The target is the DUF4298 domain-containing protein of Peptostreptococcus russellii.

Target sequence: MKIRNEKYEEQLARVIHMEEICDRVIEALLSKEDVYKNLKILKSQIQELKAYYEGPDWLEDFDADRRELFPKDLKRGILAEDTLYNLLYDVDKVLRIKGK

Starting nanobody, numbered sequentially along its chain: QVQLQESGGGLVQPGGSLRLSCAASGSDSIPKYTGWYRQDPGKGRELVALIFKRGTARYAGSVKGRFTISRDNAKNTVYLEMSSLKPEDTAVYYCNAEYRISPSTTEDFWGQGTQVTVSS

Predicted structure:
């Protein structure tokens, strides 16, 4: 029996939200035009994503995913160890180099 | 076959400290991650700390700032240093690690648990 409660709904909504942010950042990194400008537009969303990854919420969602509590078809690549680590590293690389 | 053995549990007073160890045997590889879970009677297991192969550590909000997870690769051992212990930390603590078994397959392994009791 799968337990669904307010915590589950919060976790599900949060993963969906953070996946959407992740997609926007990826699109900016792959853009054919000024990548730096596009990332600067997303500054607050990048900060939100970083706070998520470095805080307790990511770990809670990671654990829920490994327990298979999320829908099978949920986009949840951000819950792999490497995804957000590598994404945020790439973002920082662009912002540090081009911010001069 | 990978086996995980916890140790270091015991009875401590509130505010005290303990160091849990999770020693791995049966594999020379570093697991994808090692985590510490805890379980109160009548409740599910709570993931409290996790360390990835890369060395990145993550903590549950309930223990952040009080617990530290670390790994000694030479000893194939992961530690959980617990400080400022509270009665709410009383639980059986389990070590869990995920190992790559084949190019396409990973598998989770669990220890048998060690009791931590925080009581005056």
């Amino acid at each position: 029996m799968k337990i669904r409660n307010e915590k589950y709904e919060e976790q599900l909504a949060r993963v969906i939200h953070m996946e959407e942010i992740c997609d926007r950042v990826i699109e900016a990194l792959l853009s054919k035009e000024d990548v730096y400008k596009n990332l600067k537009i997303l500054k607050s969303q990048i900060q939100e994503l970083k706070a998520y990854y470095e805080g307790p919420d990511w770990l809670e969602d990671f654990d829920a995913d490994r327990r298979e509590l999320f829908p099978k078809d949920l986009k949840r690549g951000i819950l792999a160890e490497d995804t957000l680590y590598n994404l945020l590293y790439d973002v920082d690389k662009v912002l540090r180099i081009k911010g001069k | 076959q990978v086996q995980l053995q916890e140790s270091g549990g015991g009875l401590v007073q509130p505010g005290g400290s303990l160091r849990l160890s999770c020693a791995a045997s049966g594999s020379d590889s570093i697991p994808k991650y090692t985590g510490w879970y805890r379980q109160d009677p009548g409740k599910g297991r709570e993931l409290v700390a996790l360390i990835f192969k890369r060395g990145t550590a993550r903590y549950a909000g309930s223990v952040k700032g009080r617990f530290t997870i670390s790994r000694d690769n030479a000893k194939n051992t992961v530690y959980l240093e617990m400080s400022s212990l509270k009665p709410e930390d009383t639980a059986v603590y389990y070590c869990n690690a995920e190992y790559r078994i084949s190019p396409s397959t990973t598998e989770d392994f669990w220890g048998q648990g060690t009791q931590v009791t925080v009581s005056s």

All structures and binding outcomes described here are computed predictions, not measurements.

The first design mutates the binder's leucine 50 to phenylalanine in CDR2 and aspartate 108 to glutamate in CDR3. The variant is thought to be about as able to bind as the starting sequence, which remains the parent. Phe50 keeps leucine's contacts with target Leu59 and Phe62 and also reaches Arg66, while Glu108 preserves the salt bridge to that arginine. Binder Arg45 loses a backbone hydrogen bond to target Arg67.

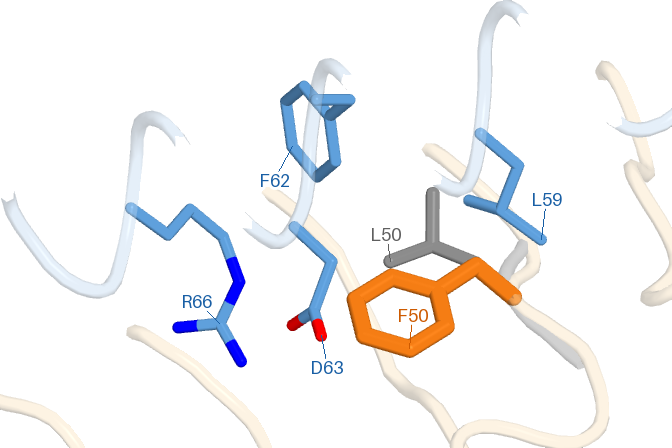
Leucine 50 to phenylalanine near target Leu59, Phe62, Asp63 and Arg66, with the old side chain gray, the new one orange and target residues blue. Dashes in these pictures mark polar contacts in a single prediction; the text follows the consensus of the predictions, so the two can differ.

The next design changes tyrosine 33 to glycine in CDR1, with leucine 50 to isoleucine, phenylalanine 52 to alanine and arginine 54 to glycine in CDR2. The prediction flags a large loss of affinity, and no reliable complex emerges. In the parent, Tyr33 and Phe52 both lie against target Phe62, and Arg54 pairs with target Asp82. Stripping these side chains probably removes too much binding surface.

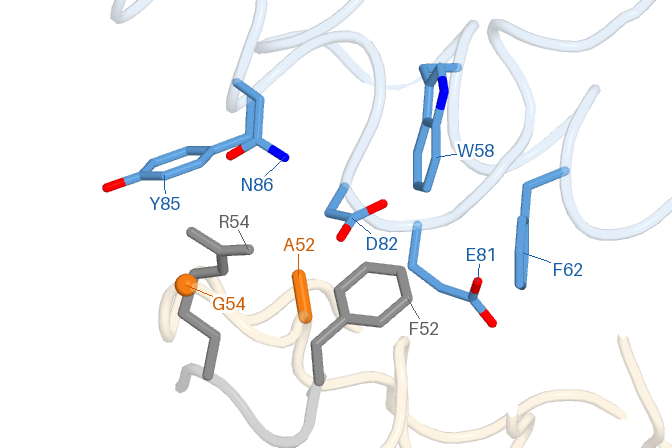
Phenylalanine 52 to alanine and arginine 54 to glycine, with target Trp58, Phe62, Glu81, Asp82 and Tyr85.

Tyrosine 33 to alanine is then combined with leucine 50 to phenylalanine, phenylalanine 52 to methionine and tyrosine 59 to methionine. Predicted affinity is far lower than the parent's, and the binder's placement is uncertain. Phe50 has already been tolerated, and binder Tyr59 only grazes the target. Suspicion therefore falls on positions 33 and 52, whose rings cover target Phe62 in the parent.

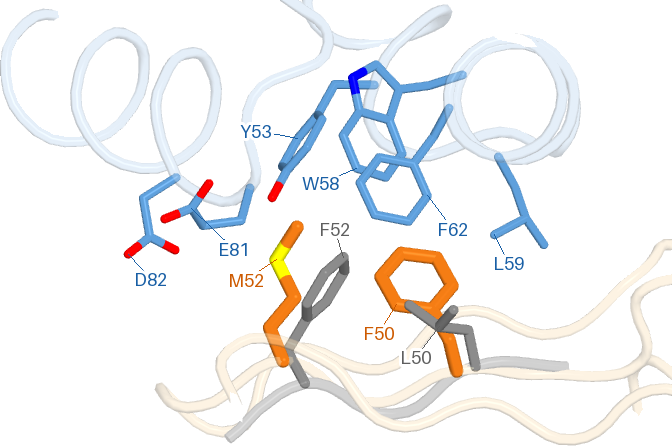
Phenylalanine 52 to methionine and leucine 50 to phenylalanine, with target Trp58, Leu59, Phe62 and Glu81.

Phenylalanine 52 to lysine is tested alone. Modelling suggests much poorer binding, with no dependable arrangement of the two proteins. The original ring rests against target Trp58, Phe62 and Glu81. Although lysine could in principle pair with the glutamate, the cost of burying a charge beside the aromatic residues plausibly outweighs that attraction.

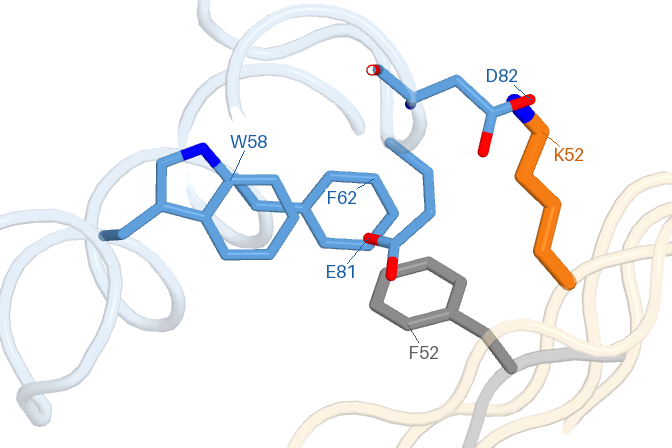
Phenylalanine 52 to lysine, with target Trp58, Phe62, Glu81 and Asp82.

Another design takes phenylalanine 52 to leucine and, in CDR3, glutamate 98 to arginine. This sequence is predicted to bind more tightly and becomes the parent. Leu52 retains only the contact with target Glu81, but binder Leu50 now reaches target Trp58 and binder Tyr33 reaches Glu81, suggesting that the neighbors settle around the smaller side chain. Arg98 replaces a residue with no persistent contact and sits near the like charge of target Arg66, so its contacts offer no reason for a gain. Neither mutation can be credited separately.

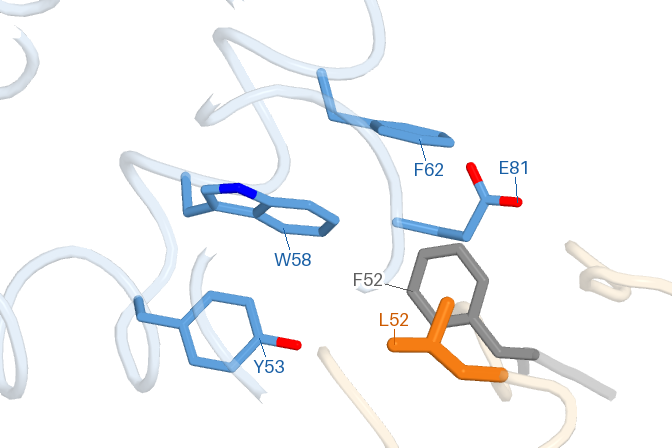
Phenylalanine 52 to leucine, with target Tyr53, Trp58, Phe62 and Glu81.

Leucine 50 to glutamate is paired with arginine 58 to leucine, both in CDR2. The variant is expected to be far less able to bind, and it cannot be placed with confidence. Glutamate puts a charge where leucine meets the hydrophobic target residues Trp58, Leu59 and Phe62. Leucine at binder position 58 cannot make arginine's hydrogen bond to the backbone of target Tyr53. Either change could be responsible.

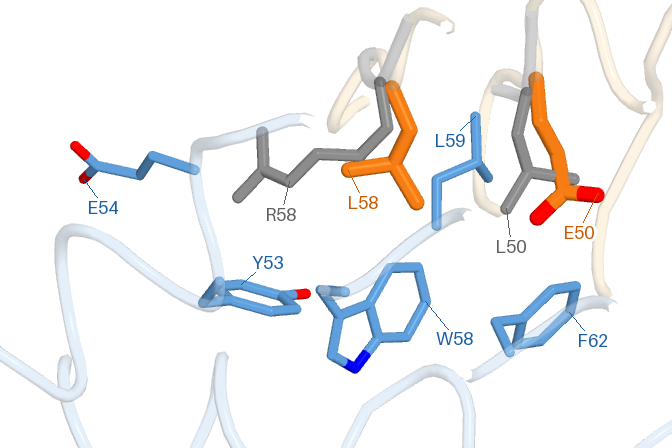
Arginine 58 to leucine and leucine 50 to glutamate, overlaid on the parent's pose beside target Tyr53, Trp58, Leu59 and Phe62.

The following design carries lysine 32 to glutamate and tyrosine 33 to arginine in CDR1, plus leucine 50 to valine and aspartate 108 to leucine. A large affinity loss is forecast, without a trustworthy complex. In the parent, Lys32 forms a salt bridge with target Glu81, and Tyr33 hydrogen bonds to target Arg66. Both replacements would set like charges together, which may compound the shorter reach of Val50 and the loss of the Asp108 salt bridge.

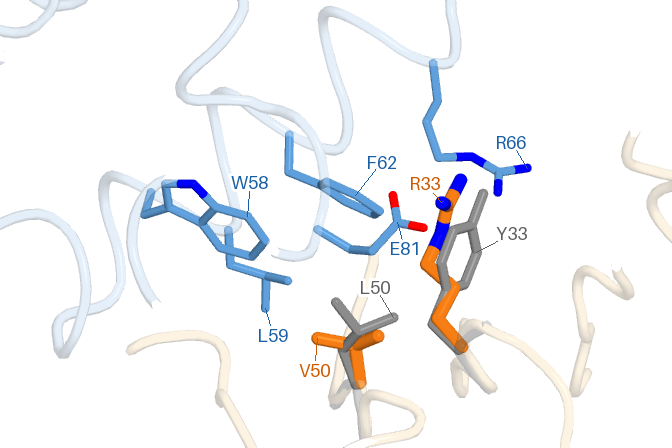
Tyrosine 33 to arginine and leucine 50 to valine, overlaid on the parent's pose beside target Trp58, Leu59, Phe62, Arg66 and Glu81.

Threonine 56 to isoleucine in CDR2 comes with aspartate 108 to valine. Computed affinity seems about the same as that of the parent sequence, which is retained. Ile56 lies against target Tyr85, which threonine only brushes, while Val108 gives up the salt bridge to target Arg66. The effects may cancel, or both may be small. In either case the salt bridge appears dispensable in this setting.

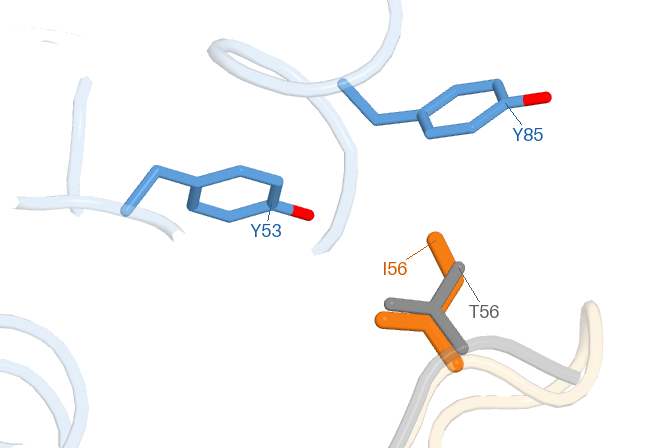
Threonine 56 to isoleucine, with target Tyr53 and Tyr85.

Arginine 58 to tryptophan is made as a single mutation. The calculation points to much poorer binding. Tryptophan keeps the hydrogen bond to the backbone of target Tyr53 and the packing against target Tyr53 and Trp58, and it adds contact with Leu59. These contacts do not explain the loss. The rigid, bulky ring may fit less comfortably than arginine, whose positive charge may also suit this acidic target.

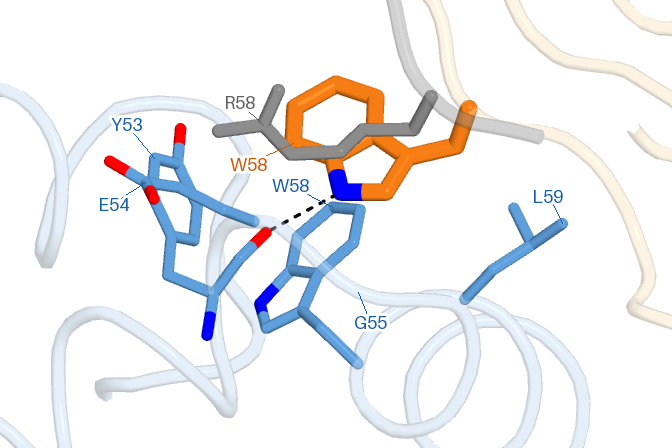
Arginine 58 to tryptophan, with target Tyr53, Glu54, Gly55, Trp58 and Leu59.

One design combines tyrosine 33 to leucine, leucine 52 to arginine, arginine 54 to asparagine and a reversion of arginine 98 to glutamate. The sequence is modelled as binding far more loosely, in no well-defined orientation. It removes the ring that meets target Phe62 and Arg66 and the charge that pairs with target Asp82. It also puts a positive charge at position 52, echoing the earlier lysine, although the individual effects cannot be separated.

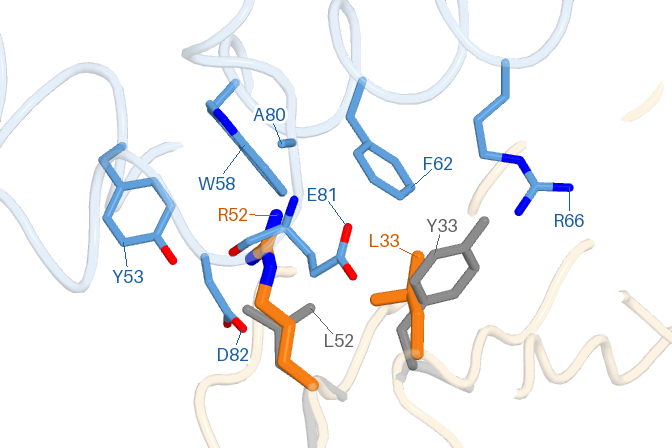
Leucine 52 to arginine and tyrosine 33 to leucine, overlaid on the parent's pose beside target Trp58, Phe62, Arg66 and Glu81.

Tyrosine 33 to phenylalanine is examined by itself. The variant is thought to bind about as well as the parent and is not carried forward. The ring still contacts target Phe62, Arg66 and Glu81, but the hydrogen bond to Arg66 goes with the hydroxyl. Another, from binder Tyr37 to target Asp63, also disappears. The ring's packing seems to matter more than either bond.

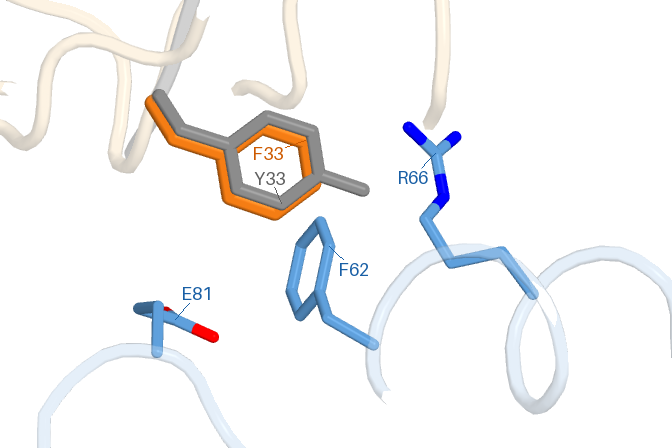
Tyrosine 33 to phenylalanine, with target Phe62, Arg66 and Glu81.

Arginine 54 to methionine is joined by arginine 58 to threonine. The prediction here is a loss of affinity. Met54 touches target Asp82 and Tyr85 but cannot form a salt bridge. Thr58 contacts target Leu59 and gives up arginine's hold on target Tyr53 and Trp58, and the bond from binder Tyr37 to target Asp63 is also lost. Nonpolar contact apparently does not make up for what the arginines supply.

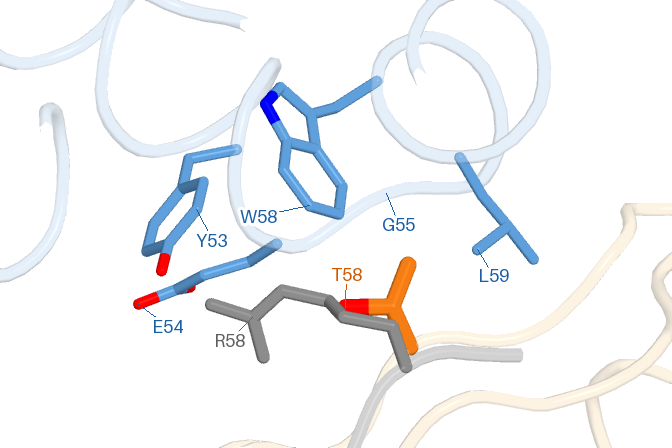
Arginine 58 to threonine, with target Tyr53, Glu54, Gly55, Trp58 and Leu59.

Arginine 54 to glycine is next tried with tyrosine 59 to tryptophan. Affinity is computed to be lower than the parent's. Binder Trp59 only skims target Pro56 and Leu59, just as tyrosine does. Gly54 abandons both the salt bridge to target Asp82 and the packing on target Tyr85, making it the likelier cause.

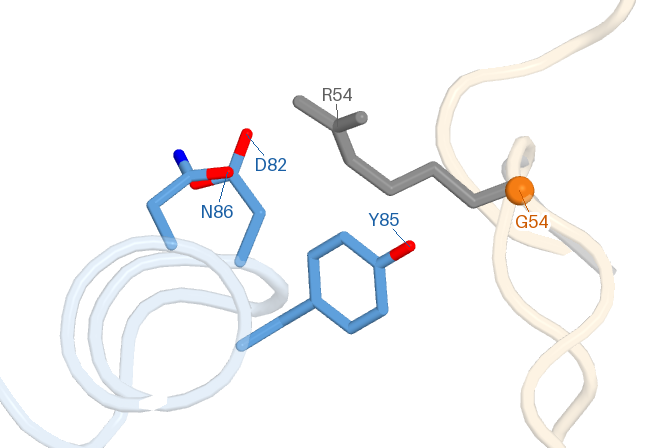
Arginine 54 to glycine, with target Asp82, Tyr85 and Asn86.

Serine 104 to glycine alters the CDR3 loop. Modelling suggests essentially unchanged binding, and the parent stands. Neither residue makes lasting contact with the target, and any added loop flexibility seems to matter little.

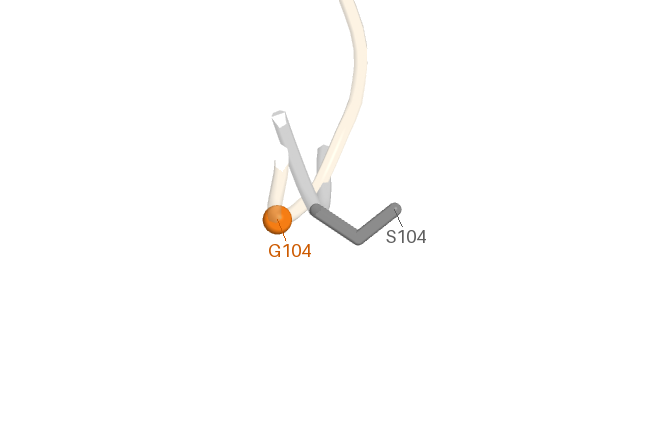
Serine 104 to glycine, with no target residue near enough to be drawn.

Tyrosine 33 to serine, leucine 50 to serine, tyrosine 59 to arginine and aspartate 108 to alanine are introduced together. The sequence is predicted to bind much more weakly, and no convincing complex forms. Position 59 is peripheral, and Asp108 has been replaced before without a net penalty. The serines are the likelier problem, since small polar side chains would leave target Trp58, Leu59 and Phe62 poorly covered.

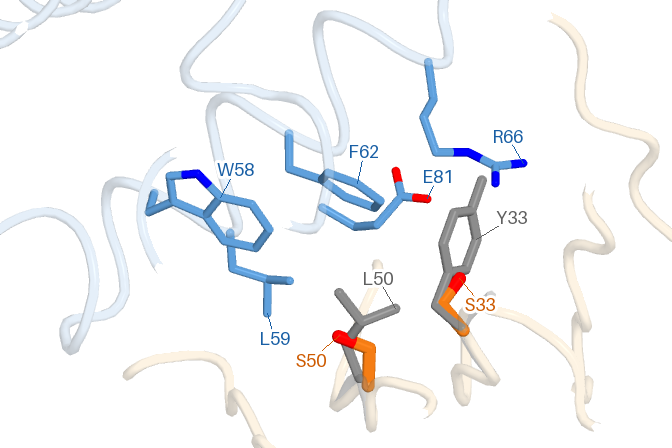
Tyrosine 33 to serine and leucine 50 to serine, overlaid on the parent's pose beside target Trp58, Leu59, Phe62, Arg66 and Glu81.

Tyrosine 33 to phenylalanine returns with arginine 54 to lysine and, in CDR3, arginine 100 to glutamate and threonine 106 to serine. The variant is expected to be better able to bind, and all four mutations pass into the new parent. Lys54 stays against target Tyr85 and exchanges the Asp82 salt bridge for a hydrogen bond to target Asn86. Phe33 keeps its packing and made little difference alone, while positions 100 and 106 have no steady contact before or after. Lysine is a plausible contributor, but indirect effects from CDR3 cannot be excluded.

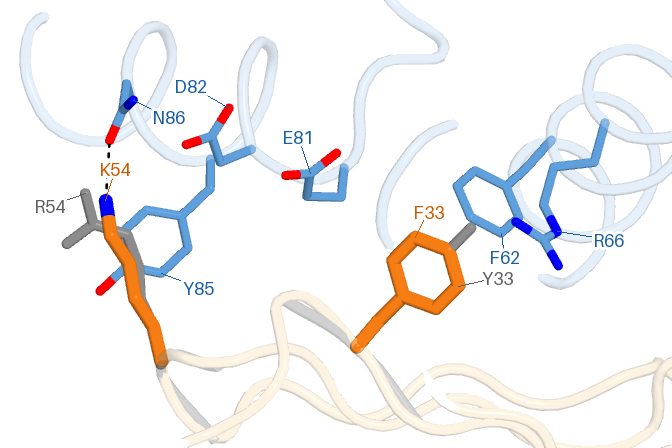
Tyrosine 33 to phenylalanine and arginine 54 to lysine, with target Phe62, Arg66, Glu81, Asp82, Tyr85 and Asn86.

Lysine 32 to asparagine is made on this parent. The model flags a drop in affinity, and lysine stays. Lys32 lies along target Glu81 and forms a salt bridge with it, whereas the shorter, neutral asparagine hardly reaches it. The loss probably reflects reduced packing, reduced charge attraction or both.

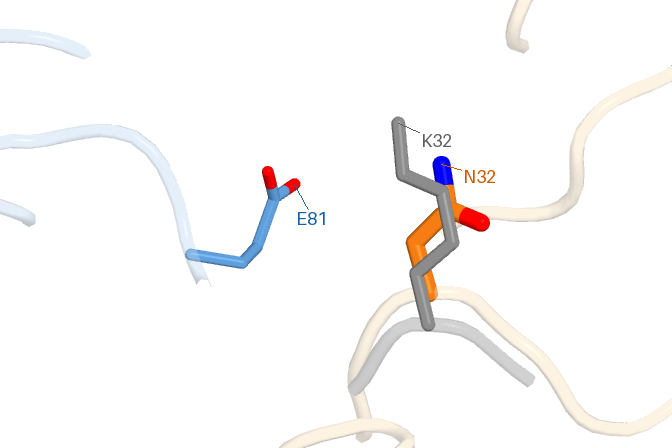
Lysine 32 to asparagine, with target Glu81.

Threonine 56 to proline is also tested alone. Predicted affinity is higher than the parent's, and the mutation is kept. Proline turns a glancing contact with target Tyr85 into packing, as its ring often does against aromatic side chains. Isoleucine also reached Tyr85, without a net gain in its design, so proline may additionally help by stiffening CDR2. Binder Lys32 loses its salt bridge to target Glu81 but still lies against that residue.

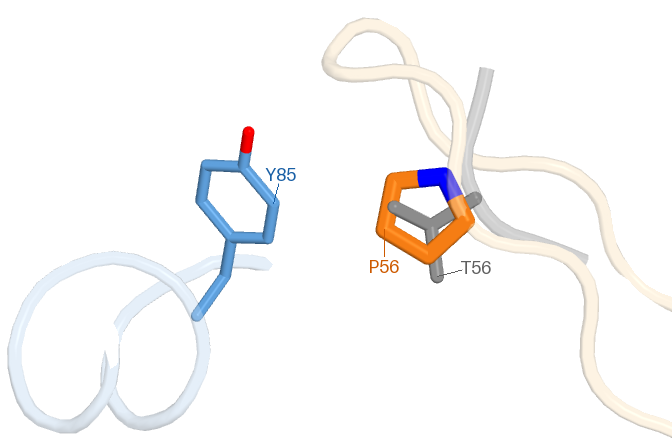
Threonine 56 to proline, with target Tyr85.

This design is the best overall, with a confidently modelled interface and far better predicted binding than the start. It carries the new residues Phe33, Leu52, Lys54, Pro56, Arg98, Glu100 and Ser106.

Final sequence: QVQLQESGGGLVQPGGSLRLSCAASGSDSIPKFTGWYRQDPGKGRELVALILKKGPARYAGSVKGRFTISRDNAKNTVYLEMSSLKPEDTAVYYCNARYEISPSTSEDFWGQGTQVTVSS

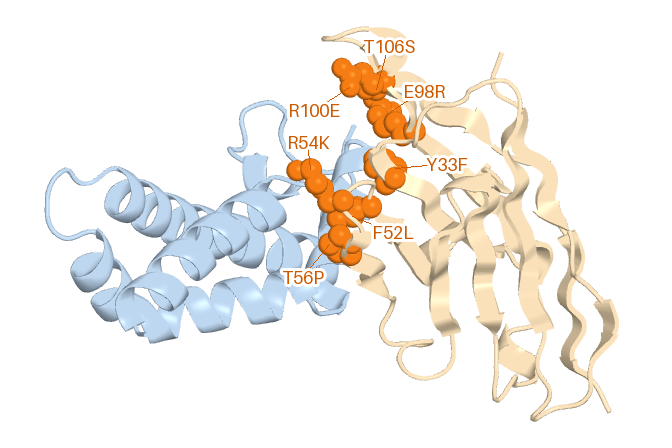
The final complex, with the target pale blue, the binder pale orange and side chains that differ from the start as orange spheres.

The predictions favor a binder that covers the target's helical patch of Trp58, Leu59 and Phe62 with hydrophobic side chains. That means an aromatic ring at binder position 33 and leucine or phenylalanine at 50, supported by framework Leu47. Beside them, position 52 suits leucine or phenylalanine against target Glu81.

Around this core, the models prefer long, positively charged binder residues: lysine at 32 against target Glu81, lysine or arginine at 54 against target Tyr85, and arginine at 58 bonded to the backbone of target Tyr53. Proline at binder position 56 adds packing on Tyr85. Binder Asn96 and Asp108 engage target Arg66, although the aspartate appears replaceable.

The predictions argue against a positive charge at binder position 52, tryptophan at 58 and asparagine at 32. Less directly, because the evidence comes from combined mutations, they also disfavor small or charged residues at 33 and 50 and uncharged ones at 54.